A tryptophan sits in a loop of our target, with a run of hydrophobic residues before it in the sequence and an acidic helix just after. The target is ribonuclease T1, a fungal enzyme that cuts RNA, and the binder is a nanobody of 124 residues.

Here is the target: MLGSKVLPAVFLAALSVLQVSAEDCVATCGSVCYWQEDIDEAVAAGYKLHQEGQTVGSNDYPHQYNNYEGFDFPGAAPYYEWPILSSYDAYDGGSPGADRVVFNDGGDFQAAITHTGASGNNFVACT

And here is the starting design: QVQLVESGGGLVQPGGSLRLSCAASGFTFLFYAMNWVRQPPGKGLEWVSGIRSFTGRTVYADSVEGRFTIIRDNDKKMVYLQMTSLKTEDTAVYYCAKDLGRRGTRNEVYVSHEGQGTQVTVSS

The predicted pose of the binder on its target:
């Protein structure tokens, strides 16, 4: 008898998860629109690892962000940066991409920043 | 190797309740949103519910909202679906699925399911 062949398959389930209204971009980094939900999930992920003293990836995220660019953040230092991905999946230690959320030691969101449109390794604020 | 093992299905009368369980292994569970999908007899997959790992935000298909509750336990690497007020149209094989994060549009959920599923039959 043939047993069930469970193929390891990625099924593209095009499901209608209707959000009640289209969300505005809270941050646009280059051409990438992030909703409040995207920001909240990224900050929660980075802050959880920060509280646990853990990092992922070869660049050890989250790590302290010194604000050499001089952004006018609403909250107090110290600040930490965590990748937010244009694929909208959680950062798990792979390529960090160009975009970051910045949060402080209390886990409060400060800004989204990006290498997109900046020179070298510098950041500009997402709009 | 990703493994998702569903359990808790069964035969239940309309208006009844069931709780499905999903044991996950083979991936870093904390980093992935998780979903339940179902396949009614002779039909394709339907998305049922999703839950984010870090915020815990939940979302439900209109057909199940108010009746089903998705729950996750990151320490035990478990996902649950508490189903109440079951209807005959809820009859399906239910699968736990790892969220892939990719969005073709803002209304699409991309998932991978690996388990055998668990049969839920709602019949009088």
């Amino acid at each position: 008898m043939l047993g069930s062949k469970v193929l390891p398959a990625v099924f593209l389930a095009a499901l209608s998860v209707l959000q009640v209204s289209a969300e505005d971009c809270v941050a646009t980094c280059g051409s990438v629109c992030y909703w409040q939900e995207d920001i909240d999930e990224a900050v929660a992920a980075g802050y959880k690892l920060h509280q646990e003293g853990q990092t992922v990836g070869s660049n050890d995220y989250p790590h302290q962000y010194n604000n050499y660019e001089g952004f006018d953040f609403p909250g107090a230092a110290p600040y930490y940066e965590w990748p937010i991905l244009s694929s909208y999946d959680a950062y798990d230690g792979g390529s960090p991409g160009a975009d970051r959320v910045v949060f402080n030691d209390g886990g409060d969101f400060q800004a989204a920043i990006t290498h997109t449109g900046a020179s070298g390794n510098n950041f500009v604020a997402c709009t | 190797q990703v493994q998702l093992v569903e359990s808790g299905g069964g035969l239940v009368q309309p208006g009844g309740s069931l709780r499905l369980s999903c044991a996950a292994s083979g991936f870093t569970f904390l980093f992935y949103a998780m979903n339940w999908v179902r396949q009614p007899p002779g039909k394709g997959l339907e998305w049922v519910s999703g839950i984010r790992s870090f915020t815990g935000r939940t979302v439900y298909a209109d057909s199940v909202e108010g009746r089903f509750t998705i729950i996750r336990d990151n320490d035990k690497k478990m996902v649950y679906l508490q189903m109440t007020s079951l209807k005959t149209e809820d009859t399906a094989v239910y699968y736990c699925a790892k969220d892939l994060g990719r969005r073709g549009t803002r209304n699409e959920v991309y998932v991978s399911h690996e388990g055998q599923g668990t049969q839920v039959t709602v019949s009088s």

Every structure and outcome we discuss is a computed prediction, untested by experiment. Numbering runs sequentially along each chain, with no antibody scheme. Each design is built on the current lead, the best so far, which at first is the starting design.

Can you tell me if p.Phe31Met + p.Arg52Ser + p.Leu100Ile + p.Asn107Gln compromises binding? Yes, predicted binding is compromised. These replacements touch all three binding loops, removing a ring from CDR1 and a positive charge from CDR2. Neither this design nor the start docks reliably, so contacts cannot tell us why.

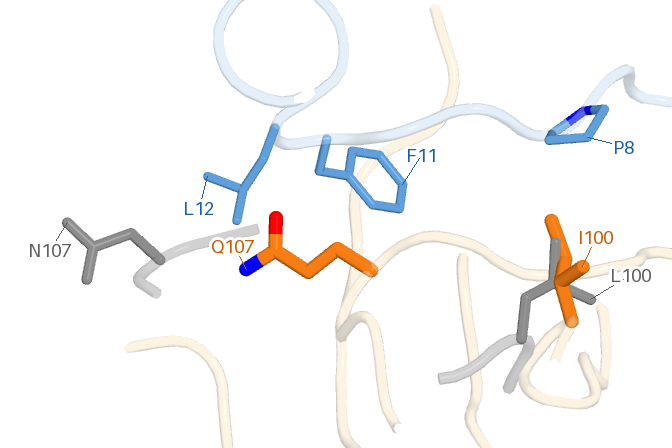
Here p.Asn107Gln and p.Leu100Ile appear near target Pro8, Phe11 and Leu12, the old binder laid onto the new pose, with old side chains gray, new ones orange and target residues blue. In every panel, a dashed line is a polar contact in that particular model; the text goes by what most predictions agree on, which may be fewer bonds.

True or false: p.Phe31Glu + p.Asn107Tyr strengthens binding to the target? False; modelled binding gets weaker. CDR1 trades a hydrophobic ring for an acid, while CDR3 trades a small amide for a bulky ring. The placement remains too uncertain to interpret.

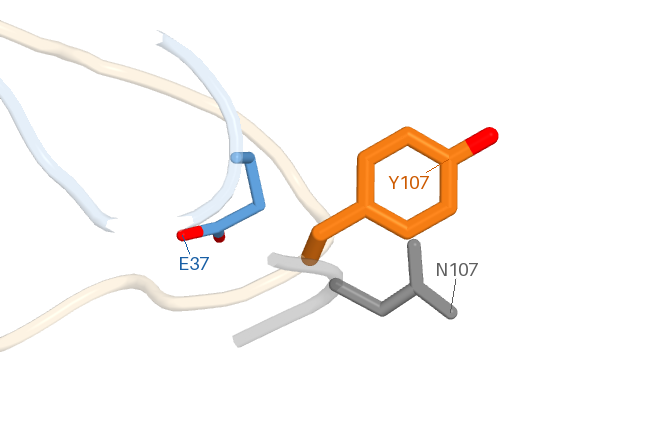
We see p.Asn107Tyr with target Glu37, the old binder overlaid on the new pose.

Is binding diminished in the p.Ser53Asp + p.Arg106Thr + p.Tyr110Phe design? Yes, it is predicted to be diminished. An acid enters CDR2, and CDR3 loses an arginine and a hydroxyl. A more negative binder may suit this acidic target poorly, but we have no dependable contacts to support that inference.

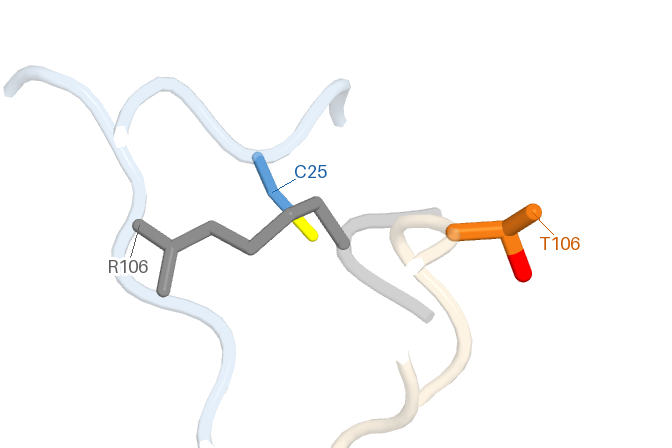
This view shows p.Arg106Thr and target Cys25, with the old binder fitted to the new pose.

Does p.Arg52Leu + p.Phe54Ile + p.Arg57Asn bring about stronger binding than that of the current lead? No, computed binding weakens. CDR2 gives up two positive charges and an aromatic ring, and without a settled pose we cannot say which matters.

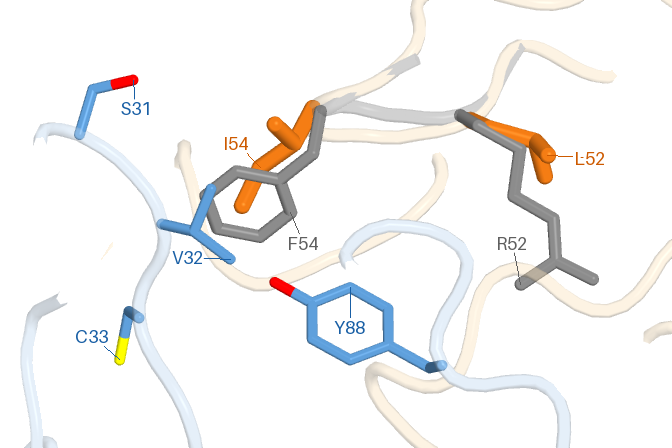
Target Ser31, Val32, Cys33 and Tyr88 accompany p.Phe54Ile and p.Arg52Leu, the old binder superposed on the new pose.

Tell me, does p.Ser53Asn + p.Arg106Val compromise binding? It does, in the prediction. A small CDR2 hydroxyl becomes an amide, and a long, charged CDR3 side chain becomes short and nonpolar. Again, no trustworthy interface explains the result.

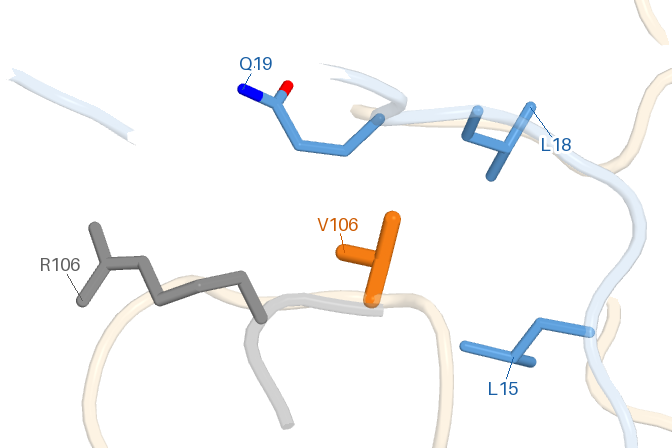
Here is p.Arg106Val with target Leu15, Leu18 and Gln19, the old binder overlaid on the new pose.

True or false: p.Arg52His + p.Arg106Met strengthens binding? False; binding is expected to weaken, and the start remains the current lead. Both arginines give way to largely neutral side chains, so lost charge is a plausible cause, though the docking is still unresolved.

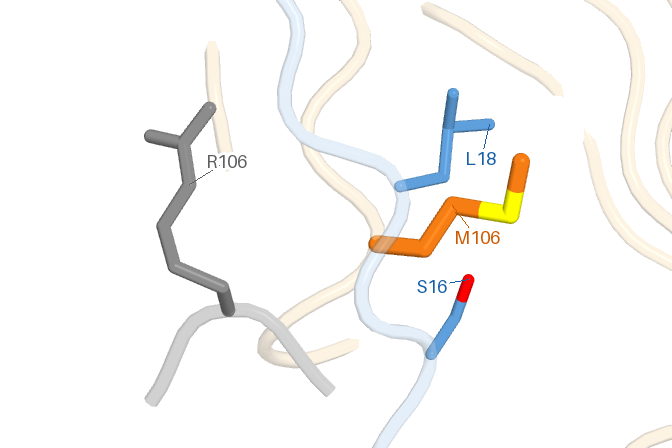
Target Ser16 and Leu18 are drawn with p.Arg106Met, the old binder fitted to the new pose.

Is binding diminished in the p.Leu30Met + p.Arg102Tyr design? No; predicted binding is enhanced, and this becomes the current lead. We now have a pose we can read. In CDR3, Tyr102 rests against target Trp35, while in CDR1, Met30 only grazes Lys48 and Leu49 on the target's helix. Pairing aromatic rings may help the binder settle, but the replacements arrive together, so neither earns the credit alone.

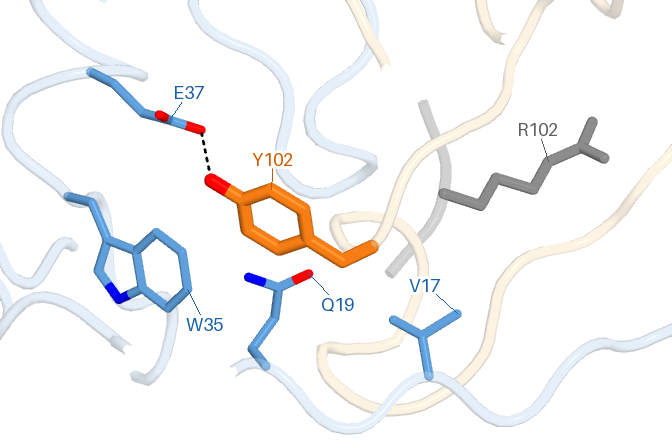
We see p.Arg102Tyr with target Val17, Gln19, Trp35 and Glu37, the old binder laid onto the new pose.

Does p.Glu108Asp + p.Val109Leu bring about stronger binding than that of the current lead? Yes, stronger binding is predicted, and both CDR3 replacements carry forward. Glu108 brushes target Leu15 and Ser16, whereas the shorter Asp108 makes no lasting contact. Val109 has a backbone hydrogen bond to target Leu15 and leans on target Val17; the larger Leu109 lies against that leucine instead. The pose shifts, and binder Trp47 leaves target Val17. These contacts do not readily explain the gain.

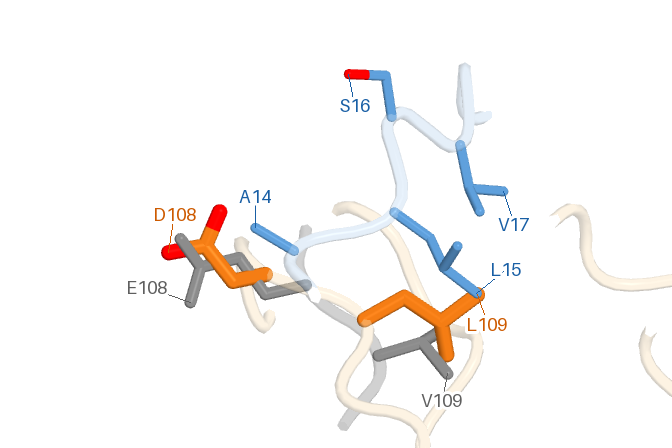
Here p.Val109Leu and p.Glu108Asp appear with target Ala14, Leu15, Ser16 and Val17.

Can you tell me if p.Thr105Ser + p.Asp108Glu + p.Leu109Val + p.His113Leu compromises binding? It doesn't; it strengthens modelled binding, and we have a new current lead. Val109 recovers its backbone bond to target Leu15 and its contact with target Val17, and Glu108 skims that stretch again. Leu113 keeps the histidine's packing against target Phe11 and adds a backbone bond to it. Ser105 gives up the threonine's faint contact with target Gln19 and Trp35.

Elsewhere, the binder's framework residues Val37 and Trp47 meet target Leu15 and Val17 respectively, and its Tyr102 pairs backbones with target Ser87, although its Arg103 loses a salt bridge to target Asp38. Fuller backbone pairing may explain the gain. Notice that the previous replacements are undone here, so their value may depend on their surroundings.

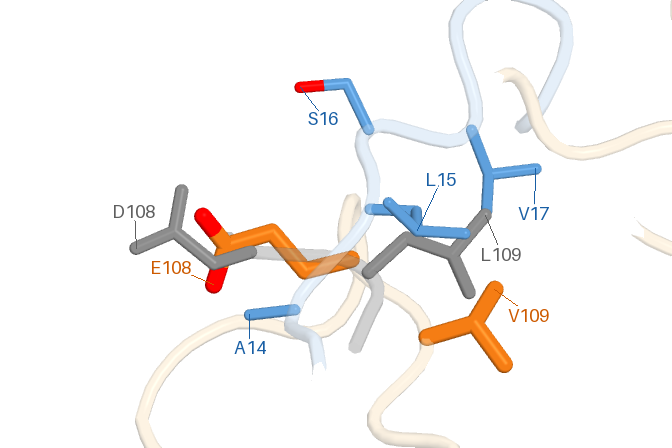
Target Ala14, Leu15, Ser16 and Val17 are shown with p.Leu109Val and p.Asp108Glu.

True or false: p.Arg52Tyr + p.Glu108Gln + p.Leu113Met strengthens binding? False; predicted binding gets far weaker. Arg52 forms salt bridges with target Glu37 and Asp38. Tyr52 still lies against target Glu41, but offers only a hydrogen bond to Glu37 in their place, probably a poor exchange beside clustered acids. Met113 keeps the backbone bond to target Phe11 without the packing, and binder Leu45 and Arg106 lose target Phe11 and Tyr88 respectively. New contacts from Gln108 to target Leu15 and from Ser53 to target Glu41 apparently cannot compensate.

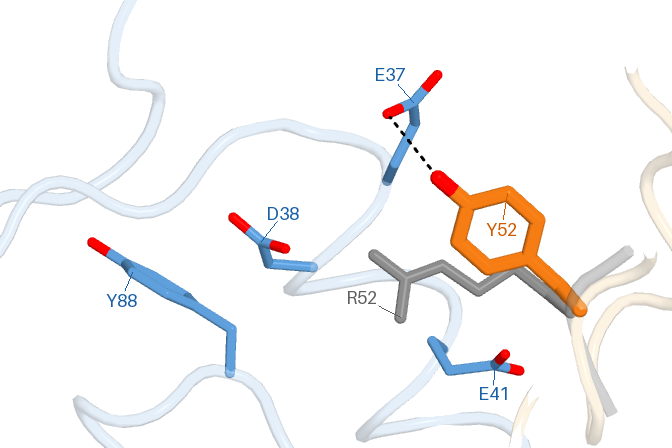
This is p.Arg52Tyr with target Glu37, Asp38, Glu41 and Tyr88.

Is binding diminished in the p.Arg52Lys + p.Arg57Lys + p.Asn107Gly + p.Leu113His design? Yes, computed binding is greatly diminished. Lys57 preserves a salt bridge to target Glu37, but Lys52 loses those to target Glu37 and Asp38, suggesting that arginine's broad, forked tip matters as well as its charge. The flexible Gly107 loses the asparagine's backbone bond to target Val17, and His113 touches target Phe11 without bonding to it. Binder Arg106 also lets go of target Trp35 and Asp38.

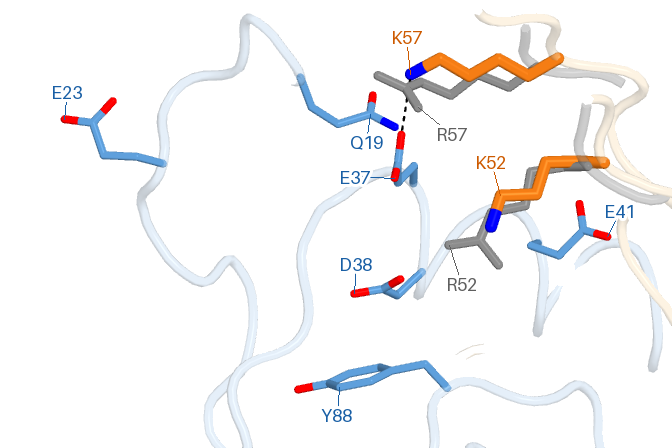
We see p.Arg52Lys and p.Arg57Lys with target Gln19, Glu23, Glu37, Asp38, Glu41 and Tyr88.

Does p.Arg57Tyr + p.Tyr102Arg + p.Leu113His bring about stronger binding than that of the current lead? Yes, stronger binding is expected, and all three replacements are kept. Tyr57 lies against target Glu37 without the arginine's salt bridge, so that bridge seems dispensable. Arg102 retains the backbone bond to target Ser87 and the packing against target Tyr88, and His113 retains both kinds of contact with target Phe11. Binder Met30 now settles against target Lys48. With so much preserved, the source of the gain is unclear.

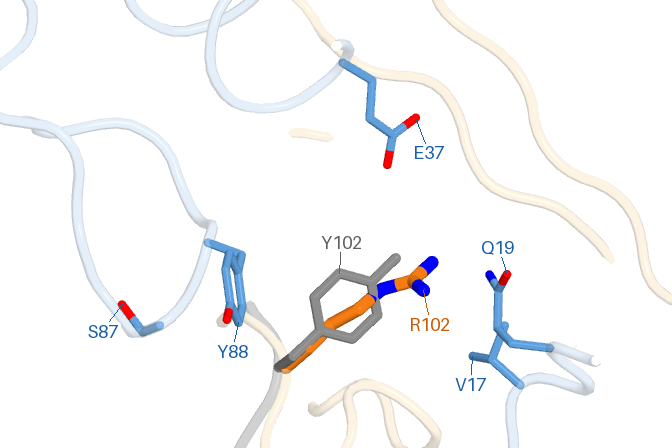
Target Val17, Gln19, Glu37, Ser87 and Tyr88 are drawn with p.Tyr102Arg.

Tell me, does p.Phe31Ile + p.Tyr57Lys + p.Arg106Phe + p.Val109Trp compromise binding? Yes, predicted binding is badly compromised, and the binder can no longer be placed reliably. In the current lead, Phe31 nestles against target Leu49, Val56 and Asp92, while Arg106 lies against target Trp35 and Tyr88 and bridges to target Glu37 and Asp38. Phenylalanine cannot supply those salt bridges, and tryptophan may be too bulky where Val109 meets target Val17. Any of the four replacements could contribute.

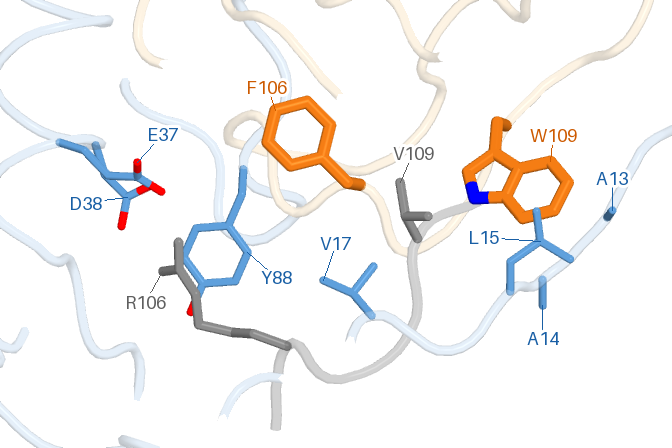
Here p.Val109Trp and p.Arg106Phe are laid onto the earlier design's pose, with target Ala13, Ala14, Leu15, Val17, Glu37, Asp38 and Tyr88.

True or false: p.Phe31Tyr + p.Arg52Lys strengthens binding? False; modelled binding gets much weaker, conservative as both replacements look. Tyr31 keeps target Asp92 but loses target Leu49 and Val56, perhaps because its hydroxyl fits that nonpolar patch poorly. Lys52 again fails to bridge to the acids. The pose moves, breaking the bonds from binder Tyr32 to target Asp92 and from binder Arg102 to target Ser87.

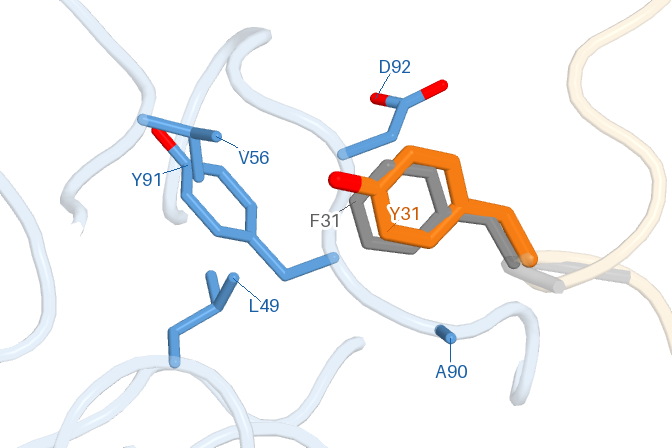
This view shows p.Phe31Tyr with target Leu49, Val56, Ala90, Tyr91 and Asp92.

Is binding diminished in the p.Ser53Ala + p.Tyr57Arg + p.Arg106Pro + p.Asn107Gly design? Yes, it is predicted to fall sharply. Ala53 keeps its backbone bond to target Glu41, but the binder shifts and Arg57 scarcely reaches target Glu37. Pro106 forfeits the arginine's salt bridges and aromatic neighbours, and Gly107 loses the backbone bond to target Val17. A rigid proline beside a flexible glycine probably reshapes CDR3. Binder Arg102 takes over target Asp38 from binder Arg52, without rescuing the design.

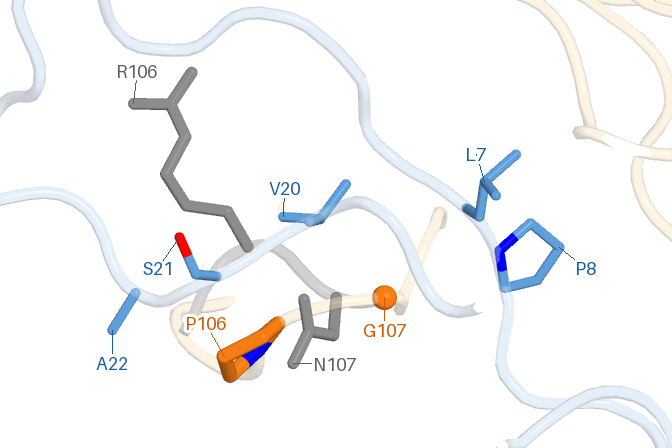
Target Leu7, Pro8, Val20, Ser21 and Ala22 accompany p.Arg106Pro and p.Asn107Gly, the old binder overlaid on the new pose.

Does p.Met30Glu + p.Tyr57Arg bring about stronger binding than that of the current lead? No, computed binding weakens greatly. Arg57 regains its salt bridge to target Glu37, but Glu30 abandons the methionine's contact with target Lys48, despite their opposite charges. As the pose shifts, binder Trp47 loses target Leu15, and binder Arg52 and Arg106 lose target Tyr88. Earlier leads carry Arg57, which makes Glu30 the likelier culprit, though it is not tested alone.

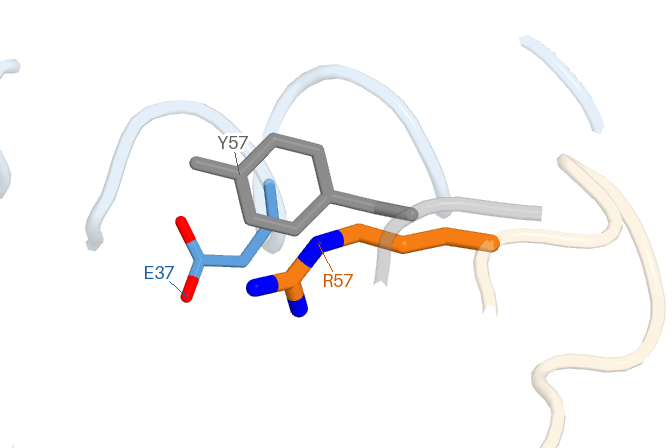
Here is p.Tyr57Arg with target Glu37.

Can you tell me if p.Glu108His + p.Val109Ile compromises binding? Yes, predicted binding is severely compromised. Where the glutamate touches lightly, His108 presses against target Val17, Leu18 and Gln19. Ile109 pairs with the backbone of target Leu18 instead of Leu15, so the target segment slips by three residues. Binder Trp47 now meets target Leu18 and Val20, and binder Phe31 loses target Leu49 and Val56. This hydrophobic segment seemingly allows several alignments, and the new one may suit the remaining interface poorly.

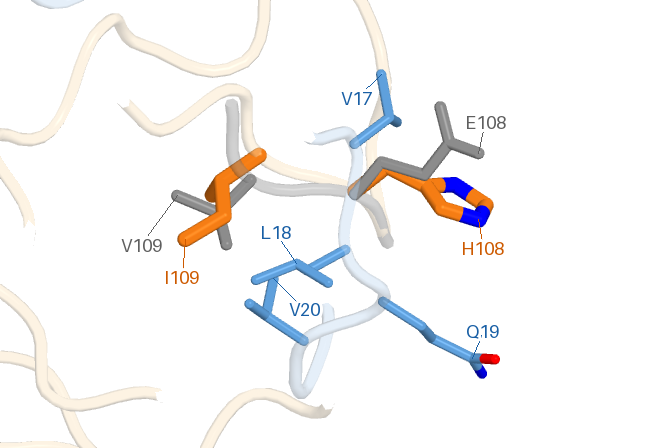
We see p.Val109Ile and p.Glu108His with target Val17, Leu18, Gln19 and Val20, the old binder fitted to the new pose.

The best design overall is therefore the one made by p.Arg57Tyr + p.Tyr102Arg + p.Leu113His. After the reversals, it differs from the start only by p.Leu30Met + p.Arg57Tyr + p.Thr105Ser, yet it has a confidently modelled interface and is predicted to bind far better.

Its sequence is: QVQLVESGGGLVQPGGSLRLSCAASGFTFMFYAMNWVRQPPGKGLEWVSGIRSFTGYTVYADSVEGRFTIIRDNDKKMVYLQMTSLKTEDTAVYYCAKDLGRRGSRNEVYVSHEGQGTQVTVSS

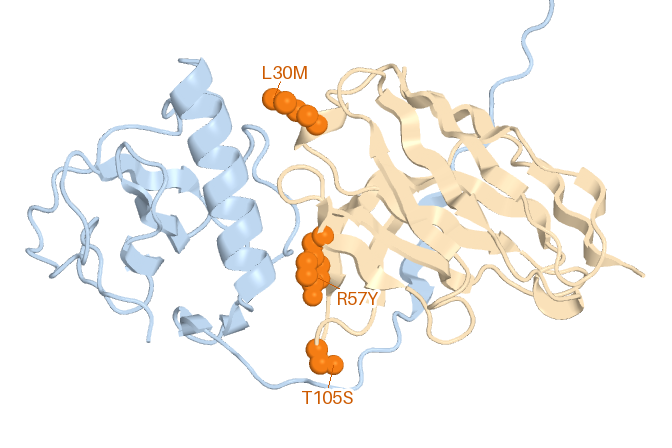
The whole final complex shows the target in pale blue and the binder in pale orange, with side chains that differ from the start as orange spheres.

So what does this target want? No replacement is tested alone, so our answers are inferences. At the target's acidic helix, the predictions favor arginines at binder positions 52 and 106, both bridging to target Glu37 and Asp38, with the latter also resting against target Trp35 and Tyr88. Binder Ser53, Phe54 and Thr55 hydrogen-bond to target Glu41, and binder Tyr57 covers target Glu37. Farther along, they favor nonpolar side chains: Met30 against target Lys48, and Phe31 against target Leu49 and Val56.

Along the target's hydrophobic segment, from Phe11 to Val17, they favor backbone pairing through binder positions 107, 109, 111 and 113, with a compact valine at 109 and support from framework Val37 and Trp47. There is some latitude at binder positions 102 and 113, where different side chains keep the same contacts. The predictions argue against replacing Arg52 or Arg106, even with lysine at 52, against adding polarity at 30 or 31, against proline at 106 or glycine at 107, and against changes at 108 and 109 that slide the target segment out of register.